The binder covers a mostly helical surface of bacterial holo-[acyl-carrier-protein] synthase, where aromatic and aliphatic side chains lie among charged ones, with a loop along one side. The binder is a helical minibinder of 63 residues. All structures and binding effects described here are predictions, made by evaluating computer models of the interface rather than by measurement.

Target sequence: MIIGIGTDIVEIERIREMIARHGDHFLNRCFTPNEIEYAQRHRDSAVRFSGRWAAKEAVVKVLGTGFVQGITFHDIEVISLHTGQPTVQLSGEALQISQQLKIAEIKLTISHAREYATATAIGVSA

Starting binder sequence: SRKKRARAAVRRYLIETEGWSDSQVNRLFLIFADPDVDDDDASGLVSHLLAAARYAKRLFSDQ

Modelled complex:
Amino acid sequence: MIIGIGTDIVEIERIREMIARHGDHFLNRCFTPNEIEYAQRHRDSAVRFSGRWAAKEAVVKVLGTGFVQGITFHDIEVISLHTGQPTVQLSGEALQISQQLKIAEIKLTISHAREYATATAIGVSA
Amino acid sequence: SRKKRARAAVRRYLIETEGWSDSQVNRLFLIFADPDVDDDDASGLVSHLLAAARYAKRLFSDQ
């Protein structure tokens, strides 16, 4: 059963400007070490960071809370499988909320074009 | 504390004057409000957050 759906779209240049302006401070607050390592393996890492940003926003919409006190950007980690397929791992307050909602899994897809990255997340029950 | 008052003032200003949502302010604080800043440095925190806010609003979804 579908418990929730969330989508987000972000302009890649907004992420690129944040990285240029704030550097590691922005990256370390918004992304896990694994996500940073993944994105930095690519020539245009801003594209990969934008996808991860959109994914975190989409997941938060599935949870229905926004970024309220207790949920952090690190609570939602995007992990690529060996196939390249993105998956979501929750921790902290985000995990607790997902359990209260009876979400067994969050399905995720990420796409990008020249100017935008988008993600869709679907919370599903067992 | 001075840090808590500084954050409250920034939140009130951004919401009431600049049309931010609470969710957008929460994102700003998650990224730019250093939890290790000394309580005596609260005026620097206000300036830092307002400077960041000018640029960052377009990144934050207001849903």

Each step makes one or more replacements in the baseline, the best design so far, and is compared with it.

What does Ile31Arg do? The binder's Ile31, in helix 2, rests against target Phe26, Cys30, Trp53 and Phe73, and its backbone hydrogen-bonds to His25. The variant is expected to be a much weaker binder and is dropped. No reliable bound arrangement emerges, probably because a long, charged side chain suits this nonpolar pocket poorly.

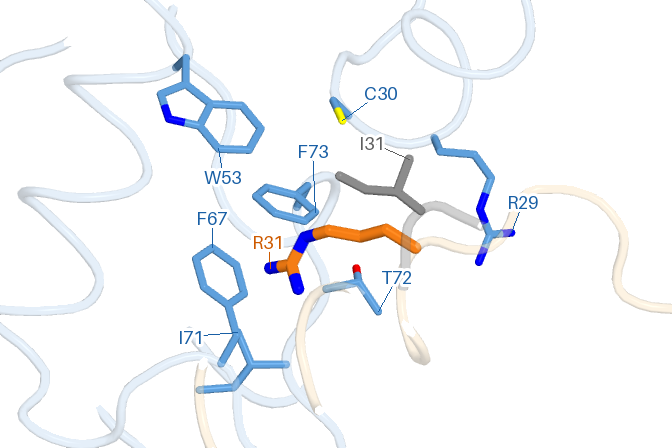
Ile31Arg overlaid on the baseline pose near target Cys30, Trp53 and Phe73, with the old side chain gray, the new one orange and target residues blue. These views use one predicted model apiece and draw its polar contacts as dashes; the text counts only contacts that most of the models share.

How does Ile31Tyr fare, putting a ring where isoleucine meets target Phe26, Trp53 and Phe73? It scores far below the baseline, and the model cannot place the binder with confidence. Nonpolar surface alone seems insufficient: tyrosine may be too bulky, or its hydroxyl hard to bury. Ile31 stays.

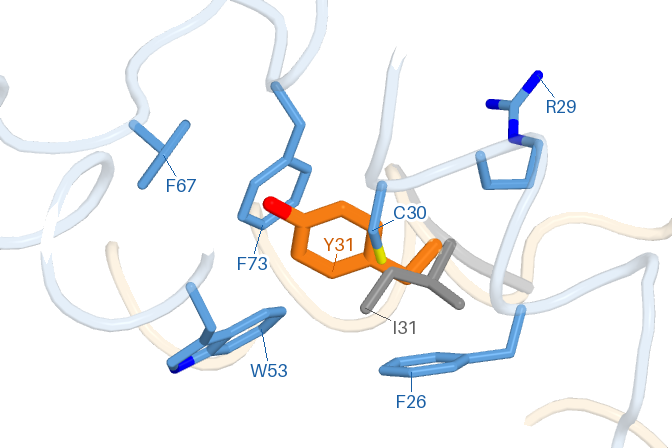
Ile31Tyr overlaid on the baseline pose, with target Phe26, Trp53 and Phe73.

What follows from Arg27Ala? This helix 2 arginine forms a salt bridge with target Glu57 and lies against Phe67 and Phe73. The replacement is predicted to be harmful and leaves the pose uncertain, so it is rejected. Alanine offers neither the charge nor the long stem, and either loss could matter.

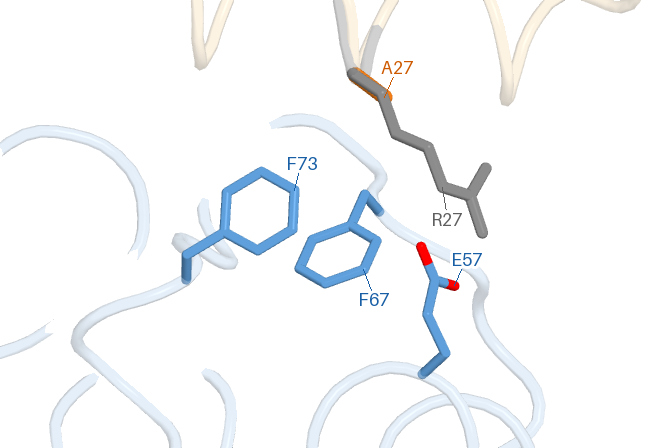
Arg27Ala overlaid on the baseline pose, with target Glu57, Phe67 and Phe73.

What about Tyr55Glu in helix 3, where the tyrosine leans on target Arg21? The modelled interaction gets stronger, and this becomes the baseline. Glu55 keeps that contact and adds a salt bridge to Arg21 and a hydrogen bond to His22. These polar partners likely outweigh the packing lost between binder Phe32 and target His25, and between binder Leu59 and target Met18.

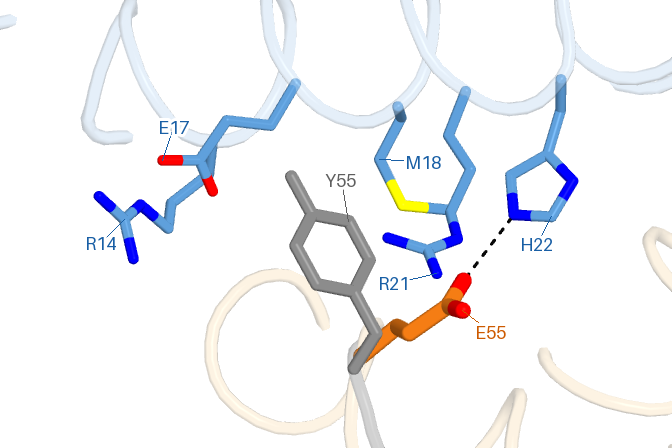
Tyr55Glu with target Arg14, Met18, Arg21 and His22.

How does Ile31Glu compare, placing an acid in the target's pocket of Phe26, Cys30, Trp53 and Phe73? It is expected to hurt badly, yields no dependable pose and is discarded. Both charges have now fared poorly here, which suggests a high cost for burying either.

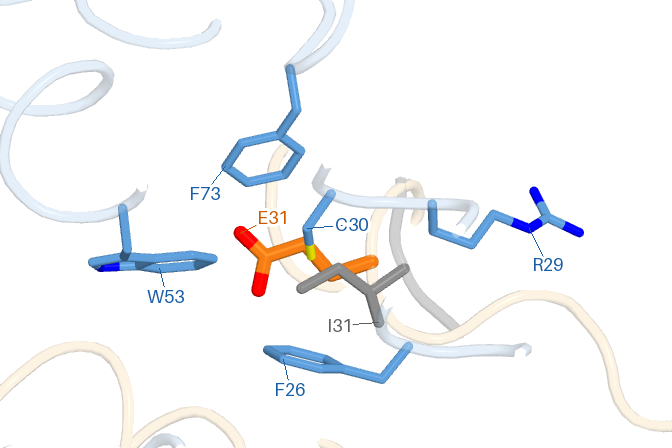
Ile31Glu overlaid on the baseline pose, with target Phe26, Cys30, Trp53 and Phe73.

What is the effect of Ser23Gly? The serine, in helix 2, hydrogen-bonds to the backbone of target Phe67. The replacement is predicted to be harmless but no improvement, so Ser23 remains. Glycine makes no lasting contact, and the bridge from binder Glu55 to target Arg21 also disappears. New packing of binder Phe32 on target His25 and binder Gln63 on target Glu57 may compensate.

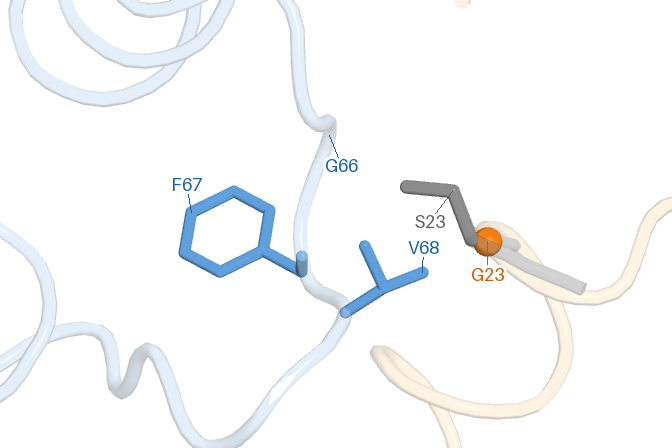
Ser23Gly with target Gly66, Phe67 and Val68.

What happens with Phe32Val, at a helix 2 ring that touches target Met18 and His22? The modelled interaction gets much weaker, with no convincing docked position, and Phe32 is retained. Valine probably cannot reach across the surface the ring covers, and its branched shape is less comfortable in a helix.

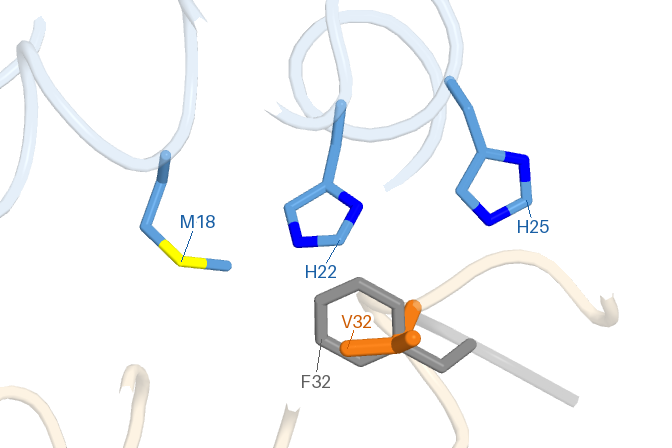
Phe32Val with target Met18, His22 and His25.

And His48Tyr, at a helix 3 position with no steady hold on the target? The variant is expected to be a stronger binder and is carried forward. Tyr48 only grazes target His25. Elsewhere, binder Ser23, Asp34 and Leu59 gain packing on target Phe67, Arg29 and Met18 respectively, while binder Asn26 loses its packing on Phe67. The benefit may be indirect, since the new ring's contact explains little.

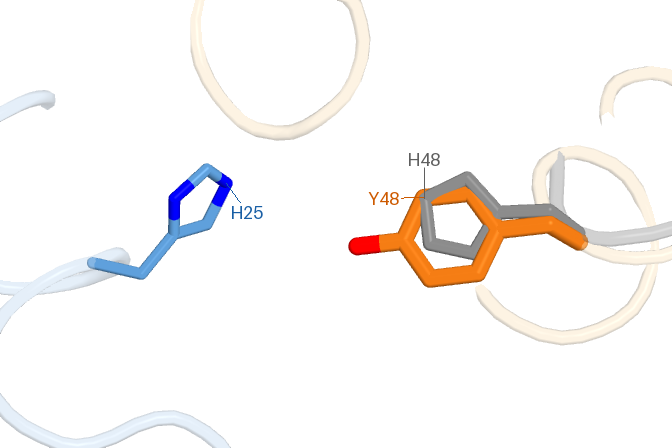
His48Tyr with target His25.

How do Leu30Ser, Phe32Thr and Asp34Tyr work together? In the baseline, Leu30 touches target Phe67, Thr72 and Phe73, Phe32 touches Met18 and His22, and the loop residue Asp34 pairs with Arg29. The combination scores far below the baseline, lacks a trustworthy pose and is set aside. Shrinking Phe32 may be enough, given the valine result, but the three effects cannot be separated.

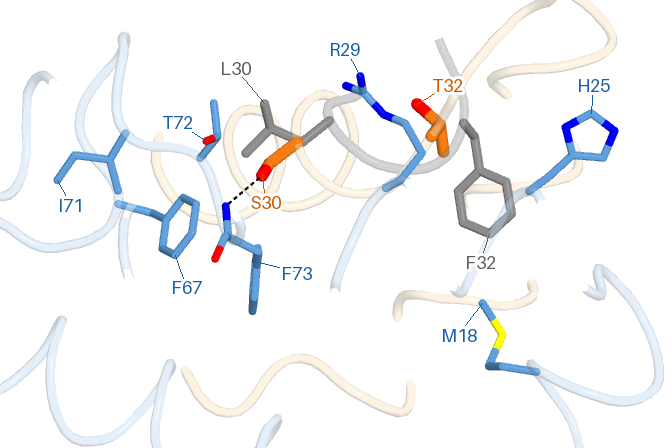
Leu30Ser and Phe32Thr with target Met18, His25, Arg29, Phe67 and Phe73.

What does Leu45Tyr bring to a helix 3 position that makes no regular target contact? It scores level with the baseline and is not adopted. The tyrosine finds no partner either, and the loss of packing between binder Asp34 and target Arg29 appears to matter little.

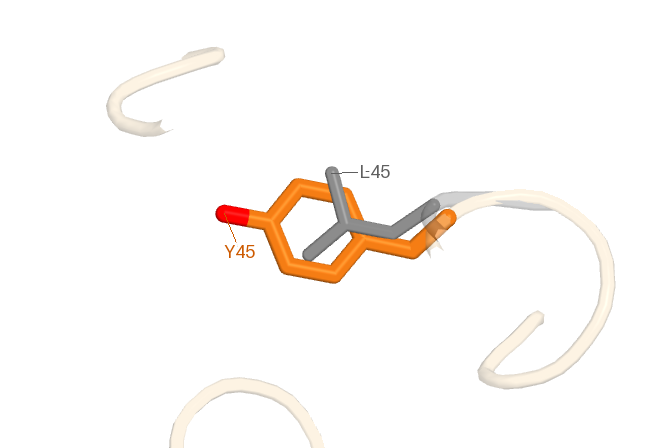
Leu45Tyr, with no target residue close enough to draw.

What comes of Arg5Ala in helix 1, where the arginine has no stable target partner? The modelled interaction is essentially unchanged, and Arg5 stays. Alanine is equally uninvolved, as fits a position outside the interface.

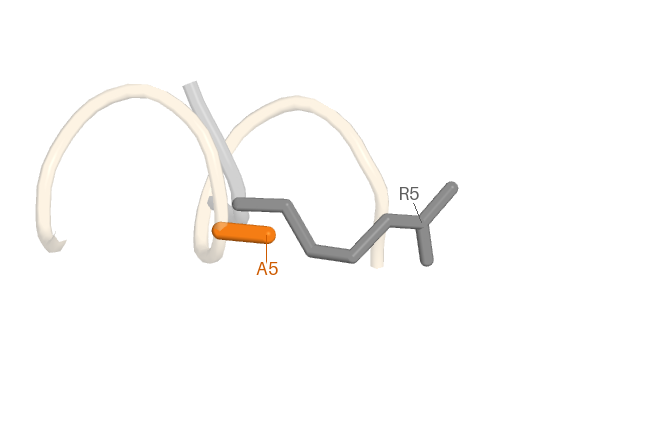
Arg5Ala, with no target residue near enough to show.

What about Tyr48Lys, which exchanges the ring brushing target His25 for a flexible, positive side chain? It is predicted to be harmless, without gain, so Tyr48 remains. Lysine makes no steady contact. The earlier improvement therefore seems not to need a ring, and may owe more to removing histidine.

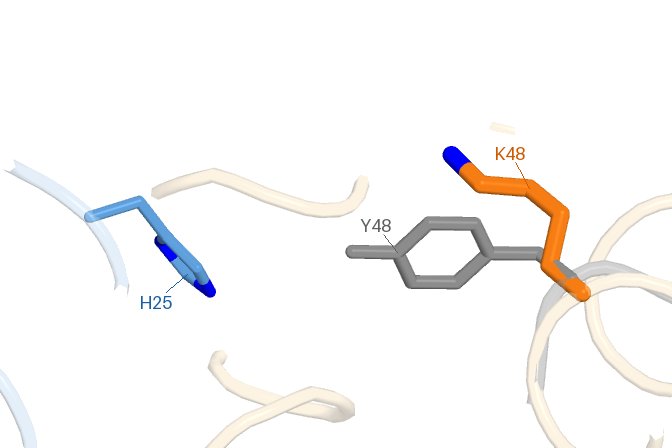
Tyr48Lys with target His25.

What results from combining Leu30Ile, Glu55Asp and Ser61Glu? Leu30 lies against target Phe67, Thr72 and Phe73, Glu55 engages Met18, Arg21 and His22, and Ser61 in the tail hydrogen-bonds to Lys61. The set scores about even with the baseline and is not kept. Ile30 still meets both phenylalanines and gains a backbone hydrogen bond to Arg29. Asp55 preserves the salt bridge and hydrogen bond, while Glu61 loses touch. Conserving the chemistry at 30 and 55 probably suffices, though opposing effects could cancel.

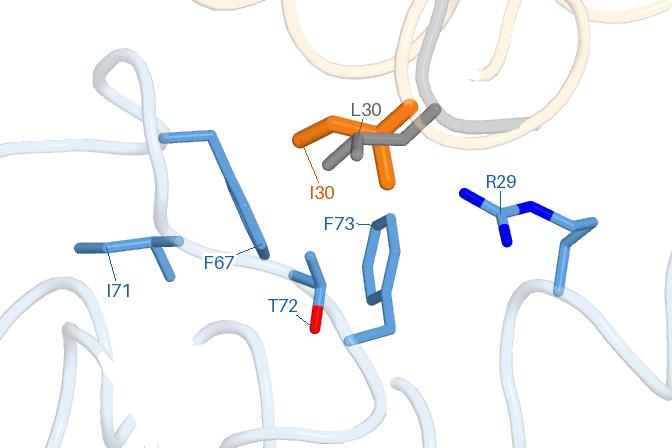
Leu30Ile with target Arg29, Phe67, Thr72 and Phe73.

What does Gln63Asn do at the binder's C-terminus, whose backbone hydrogen-bonds to target Lys61? It is expected neither to help nor to hurt, and the baseline stands. Asn63 only skims Lys61, suggesting that the bond from this chain end is worth little.

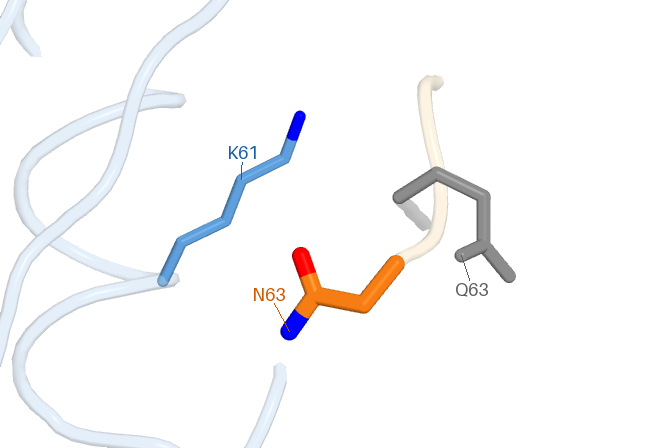
Gln63Asn with target Lys61.

How does Ala56Phe fare, enlarging a helix 3 residue that just reaches target Met18? The variant is expected to be a weaker binder and is dropped. Phe56 settles against target Trp53, but binder Phe60 loses its own contact there and binder Ser61 loses its hydrogen bond to target Lys61. The added ring seems to displace the tail.

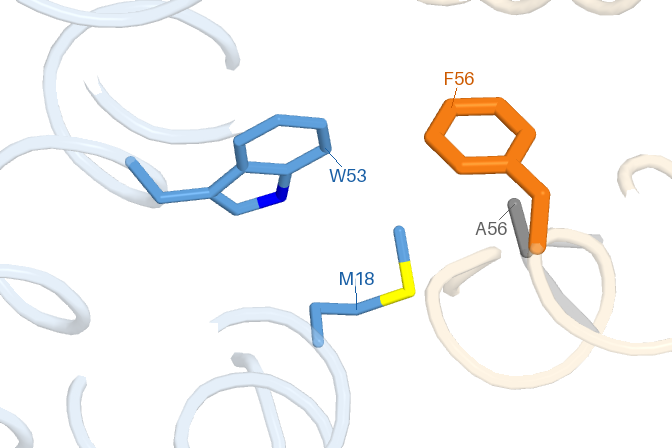
Ala56Phe with target Met18 and Trp53.

What happens when Arg7Leu, Arg58Asp and Gln63Ser come together? Arg7 in helix 1 has no steady target contact, Arg58 in helix 3 sits against the like-charged target Arg14, and Gln63 bonds through its backbone to Lys61. The modelled interaction gets stronger, and all three enter the baseline. Asp58 forms a salt bridge with Arg14, Leu7 remains uninvolved, and Ser63 hardly reaches Lys61. Binder Glu55 also gains a backbone hydrogen bond to Arg14, while binder Asp34 loses its bridge to target Arg29. Turning repulsion into attraction is a plausible explanation, but Arg58Asp is not tested alone.

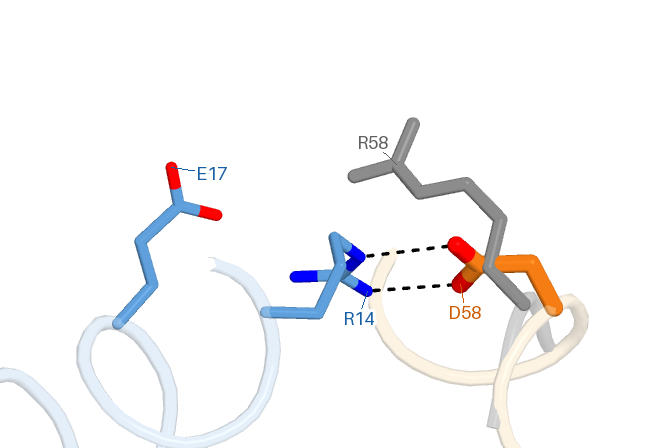
Arg58Asp with target Arg14 and Glu17.

What is the effect of Glu55Asn? The glutamate bridges to target Arg21, hydrogen-bonds to His22 and, through its backbone, to Arg14, and touches Met18. The replacement is expected to hurt, so Glu55 stays. Asn55 hydrogen-bonds to Arg21 and His22 but cannot form a salt bridge, and some helix 2 contacts loosen too. Since tyrosine also trails glutamate, while the similarly short aspartate holds up in a combination, negative charge appears to be the useful feature.

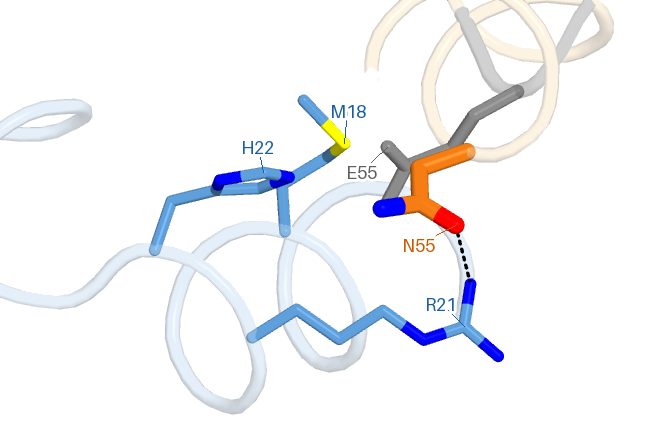
Glu55Asn with target Met18, Arg21 and His22.

How do Arg5Ala, Ala52Asn and Ser63Asn compare as a set? Neither Arg5 nor Ala52 in helix 3 has a regular target contact, and Ser63 brushes Lys61. They are predicted to make no real difference and are not adopted. Ala5 and Asn63 change little. Asn52 hydrogen-bonds to target His22 while binder Glu55 loses its packing there, so one contact may simply replace another.

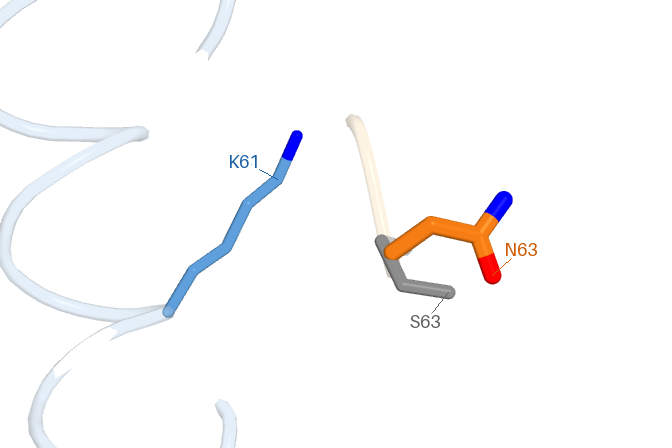
Ser63Asn with target Lys61.

What does Leu59Ile do? This helix 3 leucine rests on target Met18 and Trp53, with a backbone hydrogen bond to the latter. The variant scores below the baseline and is rejected. Ile59 keeps those contacts and also reaches Val10, Arg14, Ile15 and Phe26, while binder Glu55 loses packing on target Met18 and His22. The wider contact does not explain the decline, but branching next to the backbone may strain the helix or shift its seating.

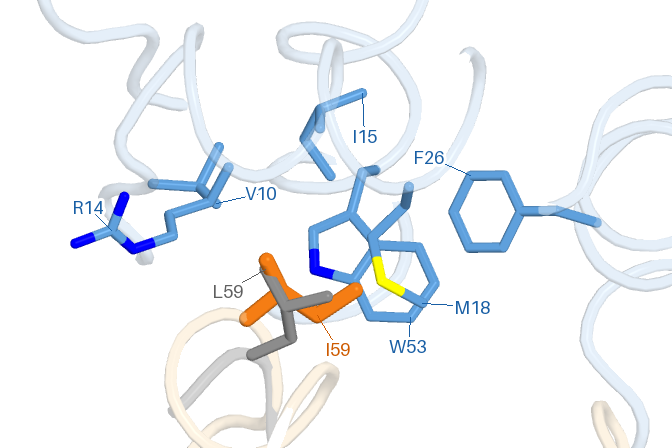
Leu59Ile with target Val10, Arg14, Ile15, Met18, Phe26 and Trp53.

The best design overall carries Arg7Leu, His48Tyr, Tyr55Glu, Arg58Asp and Gln63Ser. It has a confidently modelled interface and is expected to be a much stronger binder than the starting design.

Final binder sequence: SRKKRALAAVRRYLIETEGWSDSQVNRLFLIFADPDVDDDDASGLVSYLLAAAREAKDLFSDS

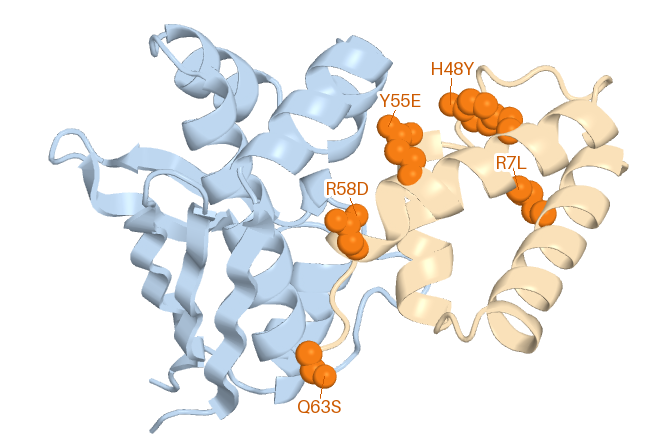
The final complex, with the target pale blue, the binder pale orange and side chains that differ from the start shown as orange spheres.

For this target, the predictions favor a nonpolar center bordered by complementary charges. On binder helix 2, they favor isoleucine at 31 for the target's Phe26, Cys30, Trp53 and Phe73 pocket, and phenylalanine at 32 over Met18 and His22. They also favor arginine at 27, reaching Glu57, while leucine or probably isoleucine at 30 covers Phe67 and Phe73.

On helix 3, they favor an acid at 55 facing target Arg21 and His22 and, less certainly, another at 58 facing Arg14. A small residue at 56 and leucine at 59 appear to leave binder Phe60 well placed on target Trp53. Tyrosine or lysine looks preferable to histidine at 48, while positions 5, 23, 45 and 63 tolerate the replacements tried.

The predictions argue against charge or a large ring at 31, shrinking 27 or 32, removing the charge at 55, bulk at 56 and isoleucine at 59. Extra contacts alone do not ensure stronger predicted binding.